# Fitting a nanobody to a DUF4176 protein

The starting design is a nanobody that sits against a DUF4176 domain-containing protein from Bacillales, mainly through its CDR2 and CDR3 loops. Every structure and change in binding described here is a computational prediction, not an experimental observation.

Target sequence: MNEQFQSRSIDKGNDLLPIGTVLKIDGVEPFIMIYGRKQNQVDGDGKMWDYVGCPYPQGHLSTNTNLFFQHEDIAEVVFKGFETEGELAFRKELDRLLATKDV

Starting nanobody: DVQLVESGGGLVQAGGSLRLSCAASGFTFSDYWMYWGRQAPGKGREWVSGIMSNGFLKAYASSVKGRFTISRDNAKNTLYLQMNNLKPEDTALYYCARSGPGNLRAGDLDYWGQGTQVTVSS

The predicted pose of the binder on its target:
Amino acid sequence: MNEQFQSRSIDKGNDLLPIGTVLKIDGVEPFIMIYGRKQNQVDGDGKMWDYVGCPYPQGHLSTNTNLFFQHEDIAEVVFKGFETEGELAFRKELDRLLATKDV
Amino acid sequence: DVQLVESGGGLVQAGGSLRLSCAASGFTFSDYWMYWGRQAPGKGREWVSGIMSNGFLKAYASSVKGRFTISRDNAKNTLYLQMNNLKPEDTALYYCARSGPGNLRAGDLDYWGQGTQVTVSS
Repeated sequence: MNEQFQSRSIDKGNDLLPIGTVLKIDGVEPFIMIYGRKQNQVDGDGKMWDYVGCPYPQGHLSTNTNLFFQHEDIAEVVFKGFETEGELAFRKELDRLLATKDV
Repeated sequence: DVQLVESGGGLVQAGGSLRLSCAASGFTFSDYWMYWGRQAPGKGREWVSGIMSNGFLKAYASSVKGRFTISRDNAKNTLYLQMNNLKPEDTALYYCARSGPGNLRAGDLDYWGQGTQVTVSS
């Protein structure tokens, strides 16, 4: 069946999601893919964003197609990105760096 | 010399449709995310819809989702808002606006048009 690979409901949880995660934001269509995490927007106010994404399936095309958003903006995870020991370790490193920057 | 000129407003009965246009000049239109906002009499400005610079992502306020469709034609430097199933509460001055790149939210708008009036009678 063509629909047999449709994702089941995926809890986004409280941890940063891995690169390659495909998701939906309420009111935004169609899909967004995460390709960066914990970054500042170049022309922004210095705000730290949990994620930078691009349209799915079109992907990143230029700096004008970047979407910055927070974990709380995520309404639904459609596909969770690939998780290795390296991904999990890097996620912990990001959390550690942000805790020290609050000093 | 940035100019945004809206058109296509008018008087329409509830349940009707209108298509708004926004002609852009004085900047590279395809580099910018574009937005529609509205302001009803005696109320503050309300964000309505936004569209990525290449049109691949679109965003809508919950009050208009499923009824309004934003689109753009970068070859014609024109932004559109197709409004279907209009309601009296959609009555407002509709304006288009420009924001910097990469912004899902229209938090840092730097230019906007004078607007086009939409009036929906019951």

Numbering is sequential along each chain, with no antibody scheme. In CDR2, Met52, Phe56, Leu57 and Ala59 cover a largely nonpolar target patch that includes Val28, Ile32, Pro55 and Leu61. The binder's Lys58 and Tyr60 pair their backbones with target Glu29 and Gly27, while its Trp33 and Ser53 hydrogen-bond to the backbone of target Asn64. In CDR3, the Pro101 backbone bonds to target Gln41, Leu104 rests on target Val28 and Leu67, and Arg105 forms a salt bridge with target Asp73.

Each variant is built from the best design so far and compared with it. All changes are in the binder.

## The CDR2 face and its neighbours

Changing Asp31 to Ser and Lys58 to His makes predicted binding weaker. Position 31 only grazes target Asn64 either way. His58 keeps the backbone bond to target Glu29 and adds packing and hydrogen bonding there, so the contacts don't explain the loss.

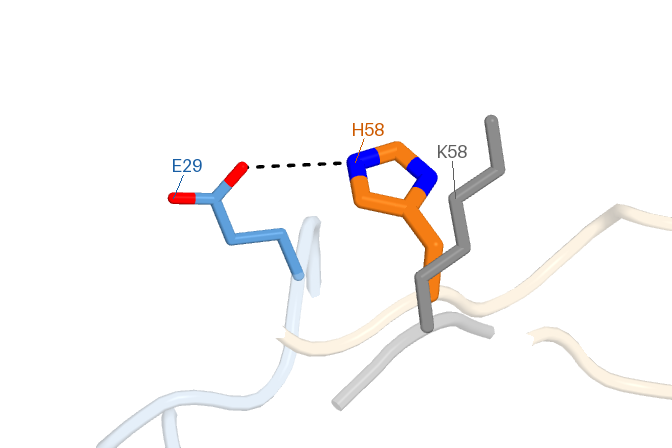
Lys58 to His beside target Glu29, with the old side chain gray, the new one orange and the target blue. Here and below, any dashes link polar atoms that lie close in one sampled model; some don't hold up in repeat predictions, and the text doesn't count them.

With Ser53 to Gln and Gly102 to Leu, the variant comes out far behind in the prediction. Ser53 had bonded to the backbone of target Asn64, and Gly102 lay lightly against target Gln41, Asn66, Leu67 and Phe68. The variant cannot be placed reliably, so its contacts offer no explanation.

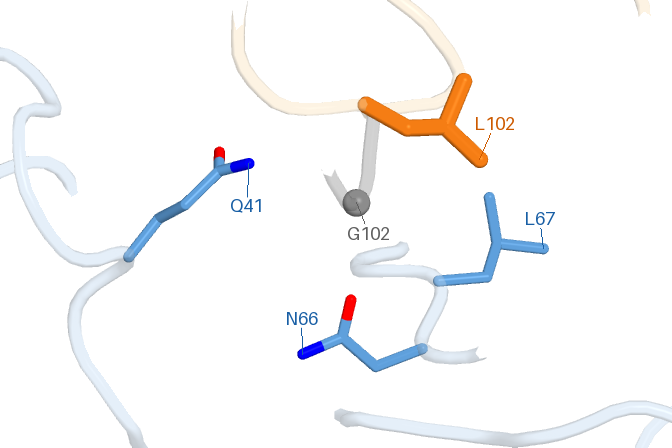
Gly102 to Leu, with target Gln41, Asn66 and Leu67.

Ser53 to Arg with Leu57 to Pro is far inferior by the score, and its binding position is uncertain. It replaces both the serine bonded to target Asn64 and the leucine covering target Ile32 and Pro55. Proline might also distort the adjacent backbone pairing with target Glu29.

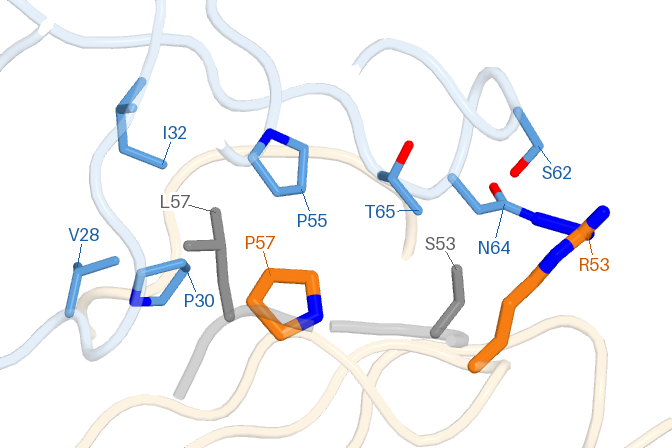
Leu57 to Pro and Ser53 to Arg, with target Ile32, Pro55 and Asn64.

Together, Ala59 to Val, Gly102 to Ala and Arg105 to Gln give much weaker predicted binding. No dependable arrangement emerges. Neutral glutamine cannot keep the salt bridge to target Asp73, and valine may crowd target Val28, where alanine fitted, but these effects cannot be separated.

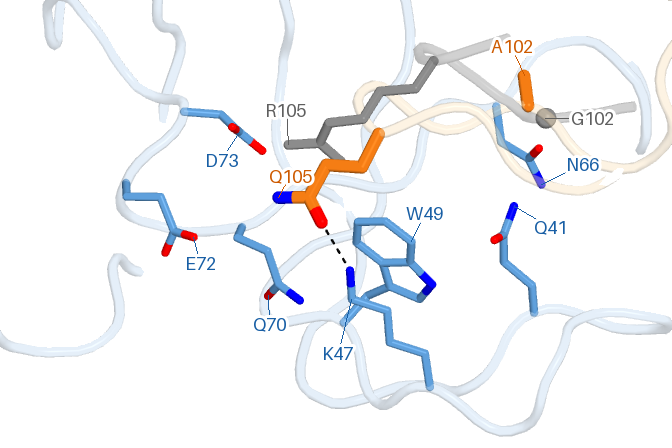
Gly102 to Ala and Arg105 to Gln, with target Gln41, Asn66 and Asp73.

A variant carrying Leu57 to Trp and Ala59 to Glu is predicted to bind far more weakly. Its placement is unresolved too. Tryptophan may be too bulky for leucine's place against target Ile32 and Pro55, and glutamate would bring a charge beside nonpolar target Val28.

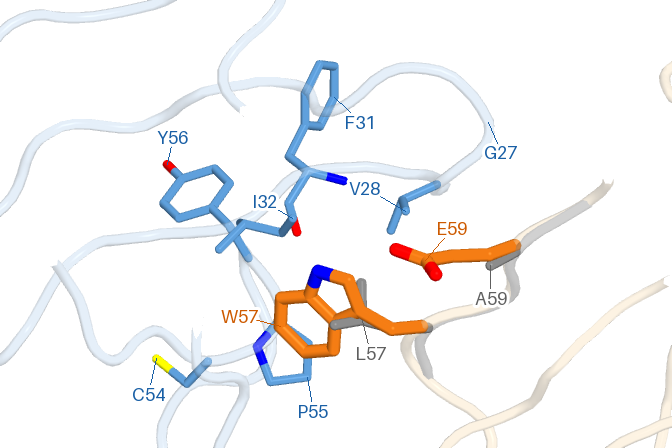
Leu57 to Trp and Ala59 to Glu, laid onto the earlier design's pose, with target Val28, Ile32 and Pro55.

Pairing Ala59 to Gly with Gly102 to Asp puts the design behind in the prediction. Without its methyl group, position 59 only skims target Gly27 and Val28. Asp102 makes little contact, and the Pro101 backbone loses its bond to target Gln41, so both loops appear to give something up.

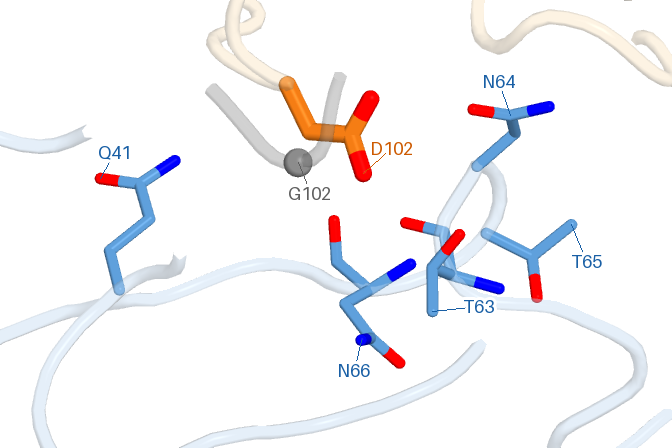
Gly102 to Asp, with target Gln41, Asn64 and Asn66.

## Around target Pro55 and Gln41

Asn54 to Asp plus Phe56 to Leu is inferior by the score. Position 54 stays at the fringe, near target Leu61 and Thr65. The phenyl ring had spanned target Pro55, Gln58 and Leu61, of which leucine keeps only Gln58. Binder Leu57 also shifts from target Pro55 toward Val28 and Pro30, so poorer cover of Pro55 may be the cost.

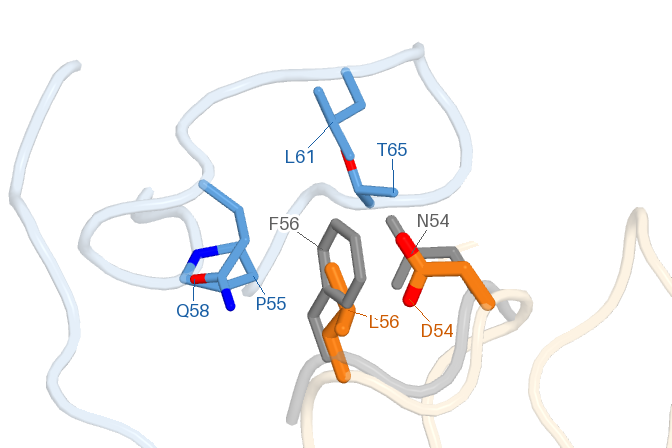
Phe56 to Leu and Asn54 to Asp, with target Pro55, Gln58, Leu61 and Thr65.

Phe56 to Leu plus Gly100 to Ile is superior by the score. Here Leu56 holds target Pro55 as well as Gln58, and Ile100 brushes target Gln41 and Asp43, where glycine had no consistent contact. The different fates of the Leu56 variants suggest that the accompanying change matters, perhaps because isoleucine stiffens CDR3. Both changes carry forward.

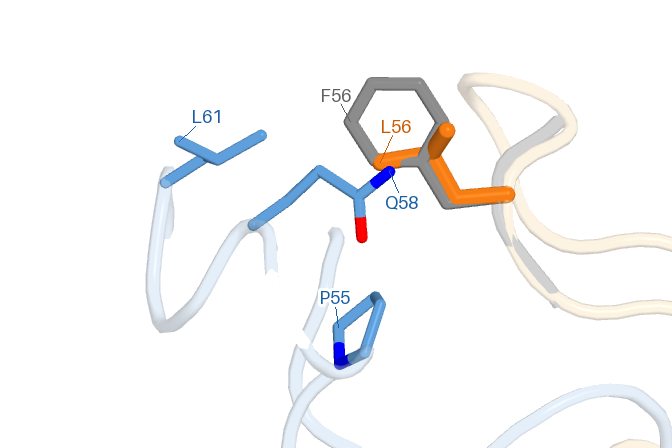
Phe56 to Leu, with target Pro55, Gln58 and Leu61.

After Lys58 to Thr, Pro101 to Ser and Leu104 to Pro, predicted binding is weaker. Thr58 preserves the backbone pairing, and Pro104 still lies on target Val28 and Leu67. Ser101, however, gives up proline's backbone bond to target Gln41 and its packing against Asn64. Binder Trp33 also slips off target Thr65 and Asn66, and binder Leu56 off target Pro55.

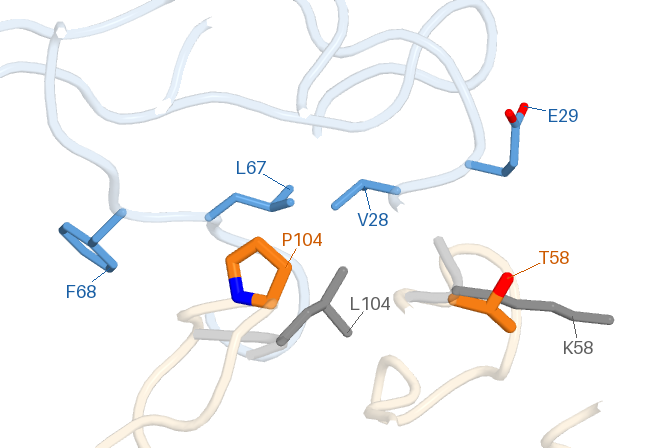
Leu104 to Pro and Lys58 to Thr, with target Val28, Glu29 and Leu67.

## The target's Asn64 to Phe68 stretch and Val28 loop

Combining Met52 to Trp with Gly102 to Ser leaves the variant far behind in the prediction, without a trustworthy placement. In the best design so far, Met52 lies against target Pro55 and Thr65, and Gly102 now pairs its backbone with target Phe68. A rigid indole may not fit where flexible methionine does.

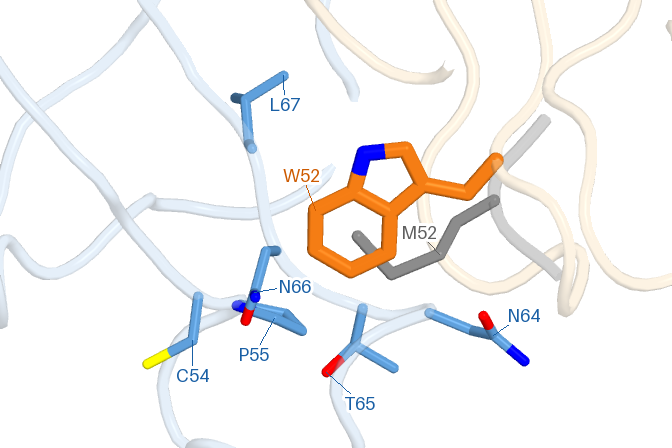
Met52 to Trp, with target Pro55, Thr65 and Asn66.

Asp31 to Gln, Leu57 to Met and Gly102 to Ile together are predicted to bind much more weakly. The replaced residues had supplied, respectively, a hydrogen bond to target Asn64, packing against target Ile32 and Pro55, and backbone pairing with target Phe68. The new complex is too uncertain to show which change matters.

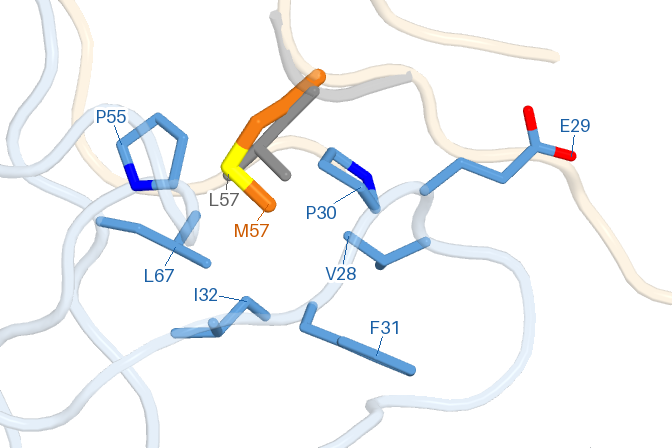
Leu57 to Met, with target Val28, Pro30, Ile32 and Pro55.

The variant with Lys58 to Tyr and Ala59 to Arg is far inferior by the score. Tyr58 lies against target Glu29, Arg59 bonds to the backbone of target Asp26, and salt bridges link binder Lys65 and Arg105 to target Glu29 and Asp73. Binder Tyr60 loses its packing against Glu29, but that hardly explains so large a drop. Added contacts alone are a poor guide here.

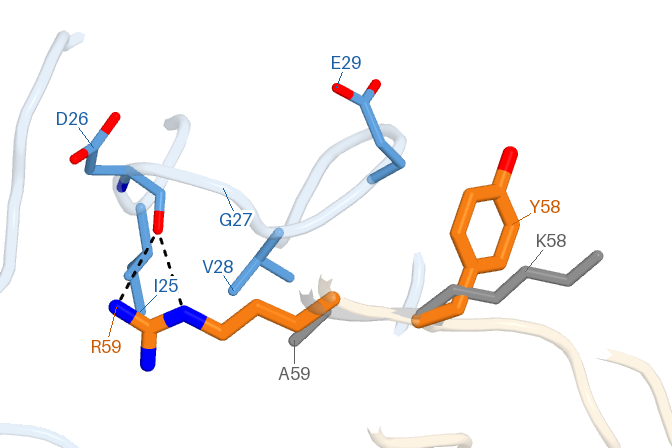
Ala59 to Arg and Lys58 to Tyr, with target Asp26, Gly27, Val28 and Glu29.

With Ser53 to Ile, Leu56 to Ile and Gly102 to Asn, the design comes out ahead in the prediction. Ile53 trades a hydrogen bond for packing against target Asn64 and Thr65, while Ile56 keeps target Pro55 and Gln58. Asn102 exchanges the pairing with target Phe68 for bonds to target Gln41 and Asn64, and its amide plausibly suits these amide neighbours.

Elsewhere, binder Leu57 gains target Val28 and Pro30, although binder Asp31 and Trp33 lose contacts. No single change can take the credit, and all three are kept.

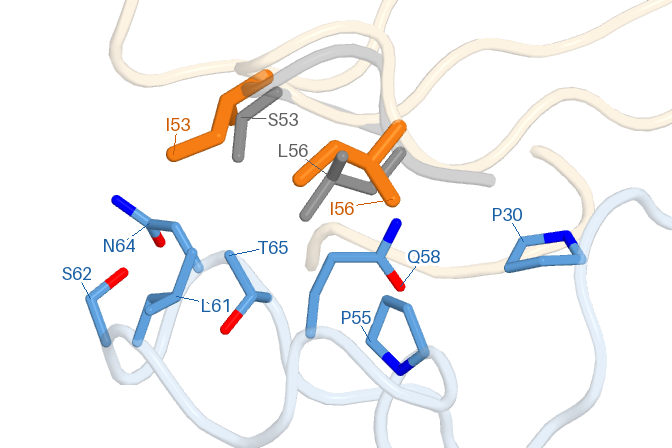
Leu56 to Ile and Ser53 to Ile, with target Pro55, Gln58, Asn64 and Thr65.

## CDR3 near target Trp49, and the CDR2 rim

Changing Ile56 to Leu and Asn103 to Arg weakens predicted binding. Arg103 reaches target Gln41 and Trp49 and forms a salt bridge with Asp45, but abandons asparagine's hold on target Phe68, including a bond to its backbone. Leu56 loses target Pro55, and binder Pro101 loses packing too. These losses seem to outweigh the new charge pair.

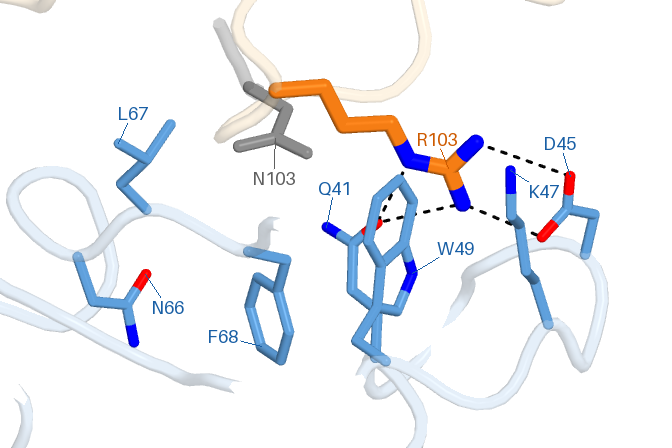
Asn103 to Arg, with target Gln41, Asp45, Trp49 and Phe68.

A variant with Pro101 to Val and Leu104 to Pro is predicted to bind more tightly. Position 101 moves from target Gln41, Asp43 and Gly44 to Asp45 and Trp49, whose ring offers valine a nonpolar surface. Binder Ile100 gains a backbone bond to target Gln41, and Pro104 retains target Val28 and Leu67. Pro104 also appeared in a losing variant, so valine, or the pair's joint effect on loop shape, may be responsible. Both changes join the best design so far.

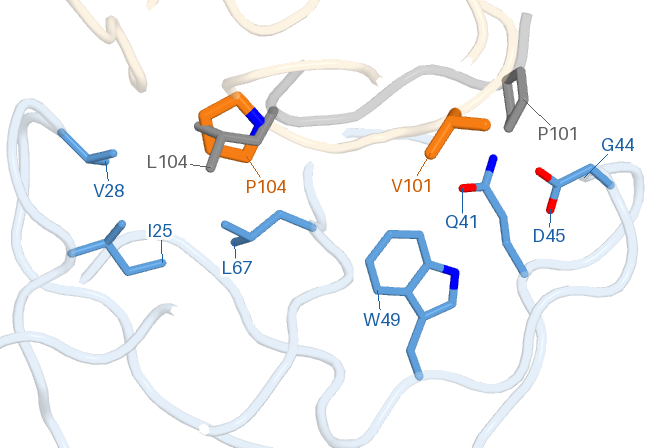
Pro101 to Val and Leu104 to Pro, with target Val28, Asp45, Trp49 and Leu67.

Ile56 to His with Lys58 to Ile comes out far behind in the prediction. The backbone bond to target Glu29 survives, but the more polar histidine gives up the snug fit against target Pro55 and Gln58. Binder Leu57 picks up Pro55, apparently without compensating, and binder Met52 loses target Asn66.

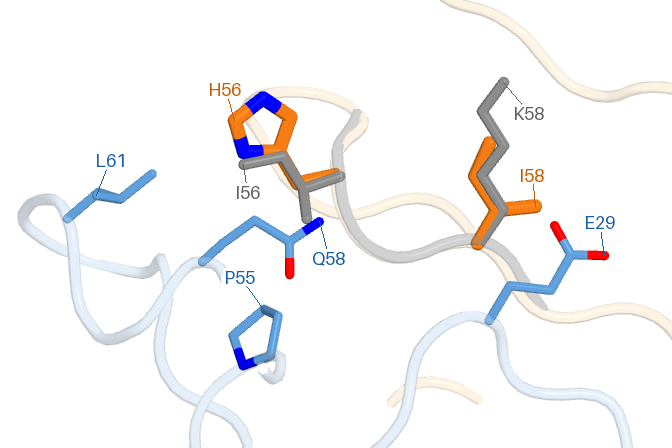
Ile56 to His and Lys58 to Ile, with target Glu29, Pro55, Gln58 and Leu61.

For Val101 to Ser with Asn102 to Ser, predicted binding is much weaker. Ser101 loses the packing against target Asp45 and Trp49. In the best design so far, Asn102 bonds through its backbone to target Gln41 and Phe68, and also hydrogen-bonds to target Asn64 and Asn66. Serine keeps the backbone bonds, but its shorter side chain bonds to Gln41 instead, which probably leaves the loop less firmly anchored.

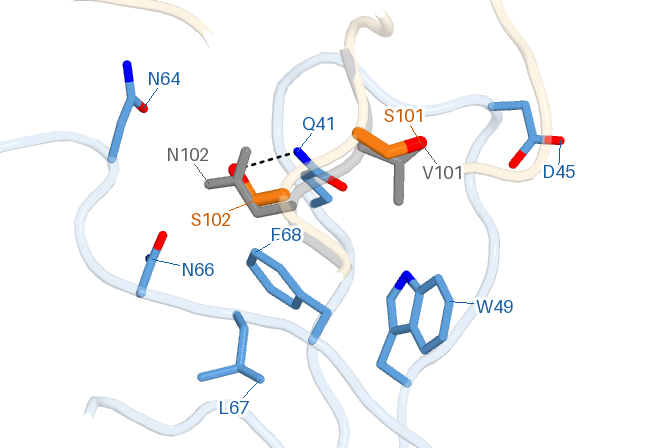
Asn102 to Ser and Val101 to Ser, with target Gln41, Trp49, Asn64 and Asn66.

Ile56 to Thr alongside Asn102 to Gln is inferior by the score. Threonine, smaller and more polar, makes only glancing contact around target Pro55. Gln102 keeps its backbone bonds but reaches the backbone of target Thr63 instead of hydrogen-bonding to Asn64 and Asn66, suggesting that the amide's reach matters. Binder Met52 and Ile100 also lose some packing.

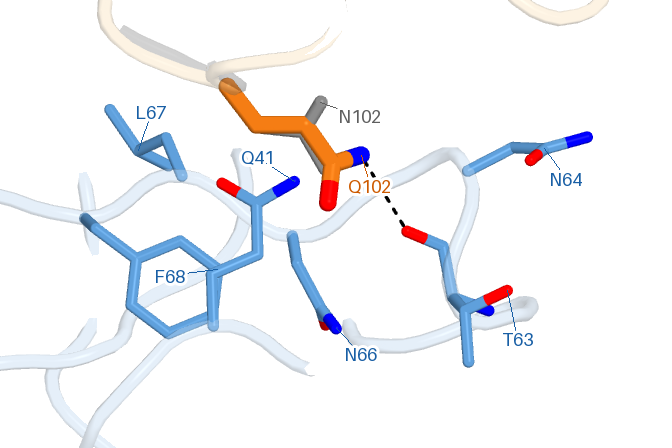
Asn102 to Gln, with target Gln41, Thr63, Asn64, Asn66 and Phe68.

## The whole interface

The best design overall carries Ser53 to Ile, Phe56 to Ile, Gly100 to Ile, Pro101 to Val, Gly102 to Asn and Leu104 to Pro. It is predicted to bind far more tightly than the start, with a confidently modelled interface.

Final nanobody: DVQLVESGGGLVQAGGSLRLSCAASGFTFSDYWMYWGRQAPGKGREWVSGIMINGILKAYASSVKGRFTISRDNAKNTLYLQMNNLKPEDTALYYCARSIVNNPRAGDLDYWGQGTQVTVSS

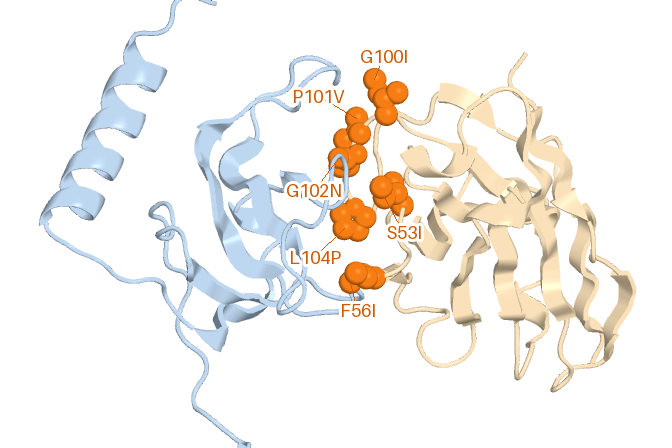
The final complex, with the target pale blue, the binder pale orange and side chains that differ from the start as orange spheres.

Every variant combines changes, so preferences at single positions are inferences. In CDR2, the predictions favor medium-sized nonpolar side chains: Met52 and Ile56 against target Pro55, Ile53 against target Asn64 and Thr65, and Leu57 against target Val28, Pro30 and Leu67. A small Ala59 fits beside target Val28, between the backbone bonds made by binder Lys58 and Tyr60. Every variant altering binder position 57, 58 or 59 falls behind.

In CDR3, they favor Ile100 with its backbone bonded to target Gln41, a compact nonpolar Val101 against target Trp49, and Pro104 over target Val28 and Leu67, a spot leucine also covers. Between these, short amides suit the polar surface: Asn102 bonds to target Asn64 and Asn66, and Asn103 to the backbone of target Phe68. From CDR1, Asp31 and Trp33 also hold target Asn64. Binder Asp108 lies near the like-charged target Asp45, a possible repulsion that remains untested.

The predictions argue against tryptophan at binder position 52 or 57, polar replacements at 56 or 101, and trading a close fit for a new charge at 59 or 103. They favor a binder that covers the nonpolar patch without crowding it and keeps its hydrogen bonds to the target's exposed backbone.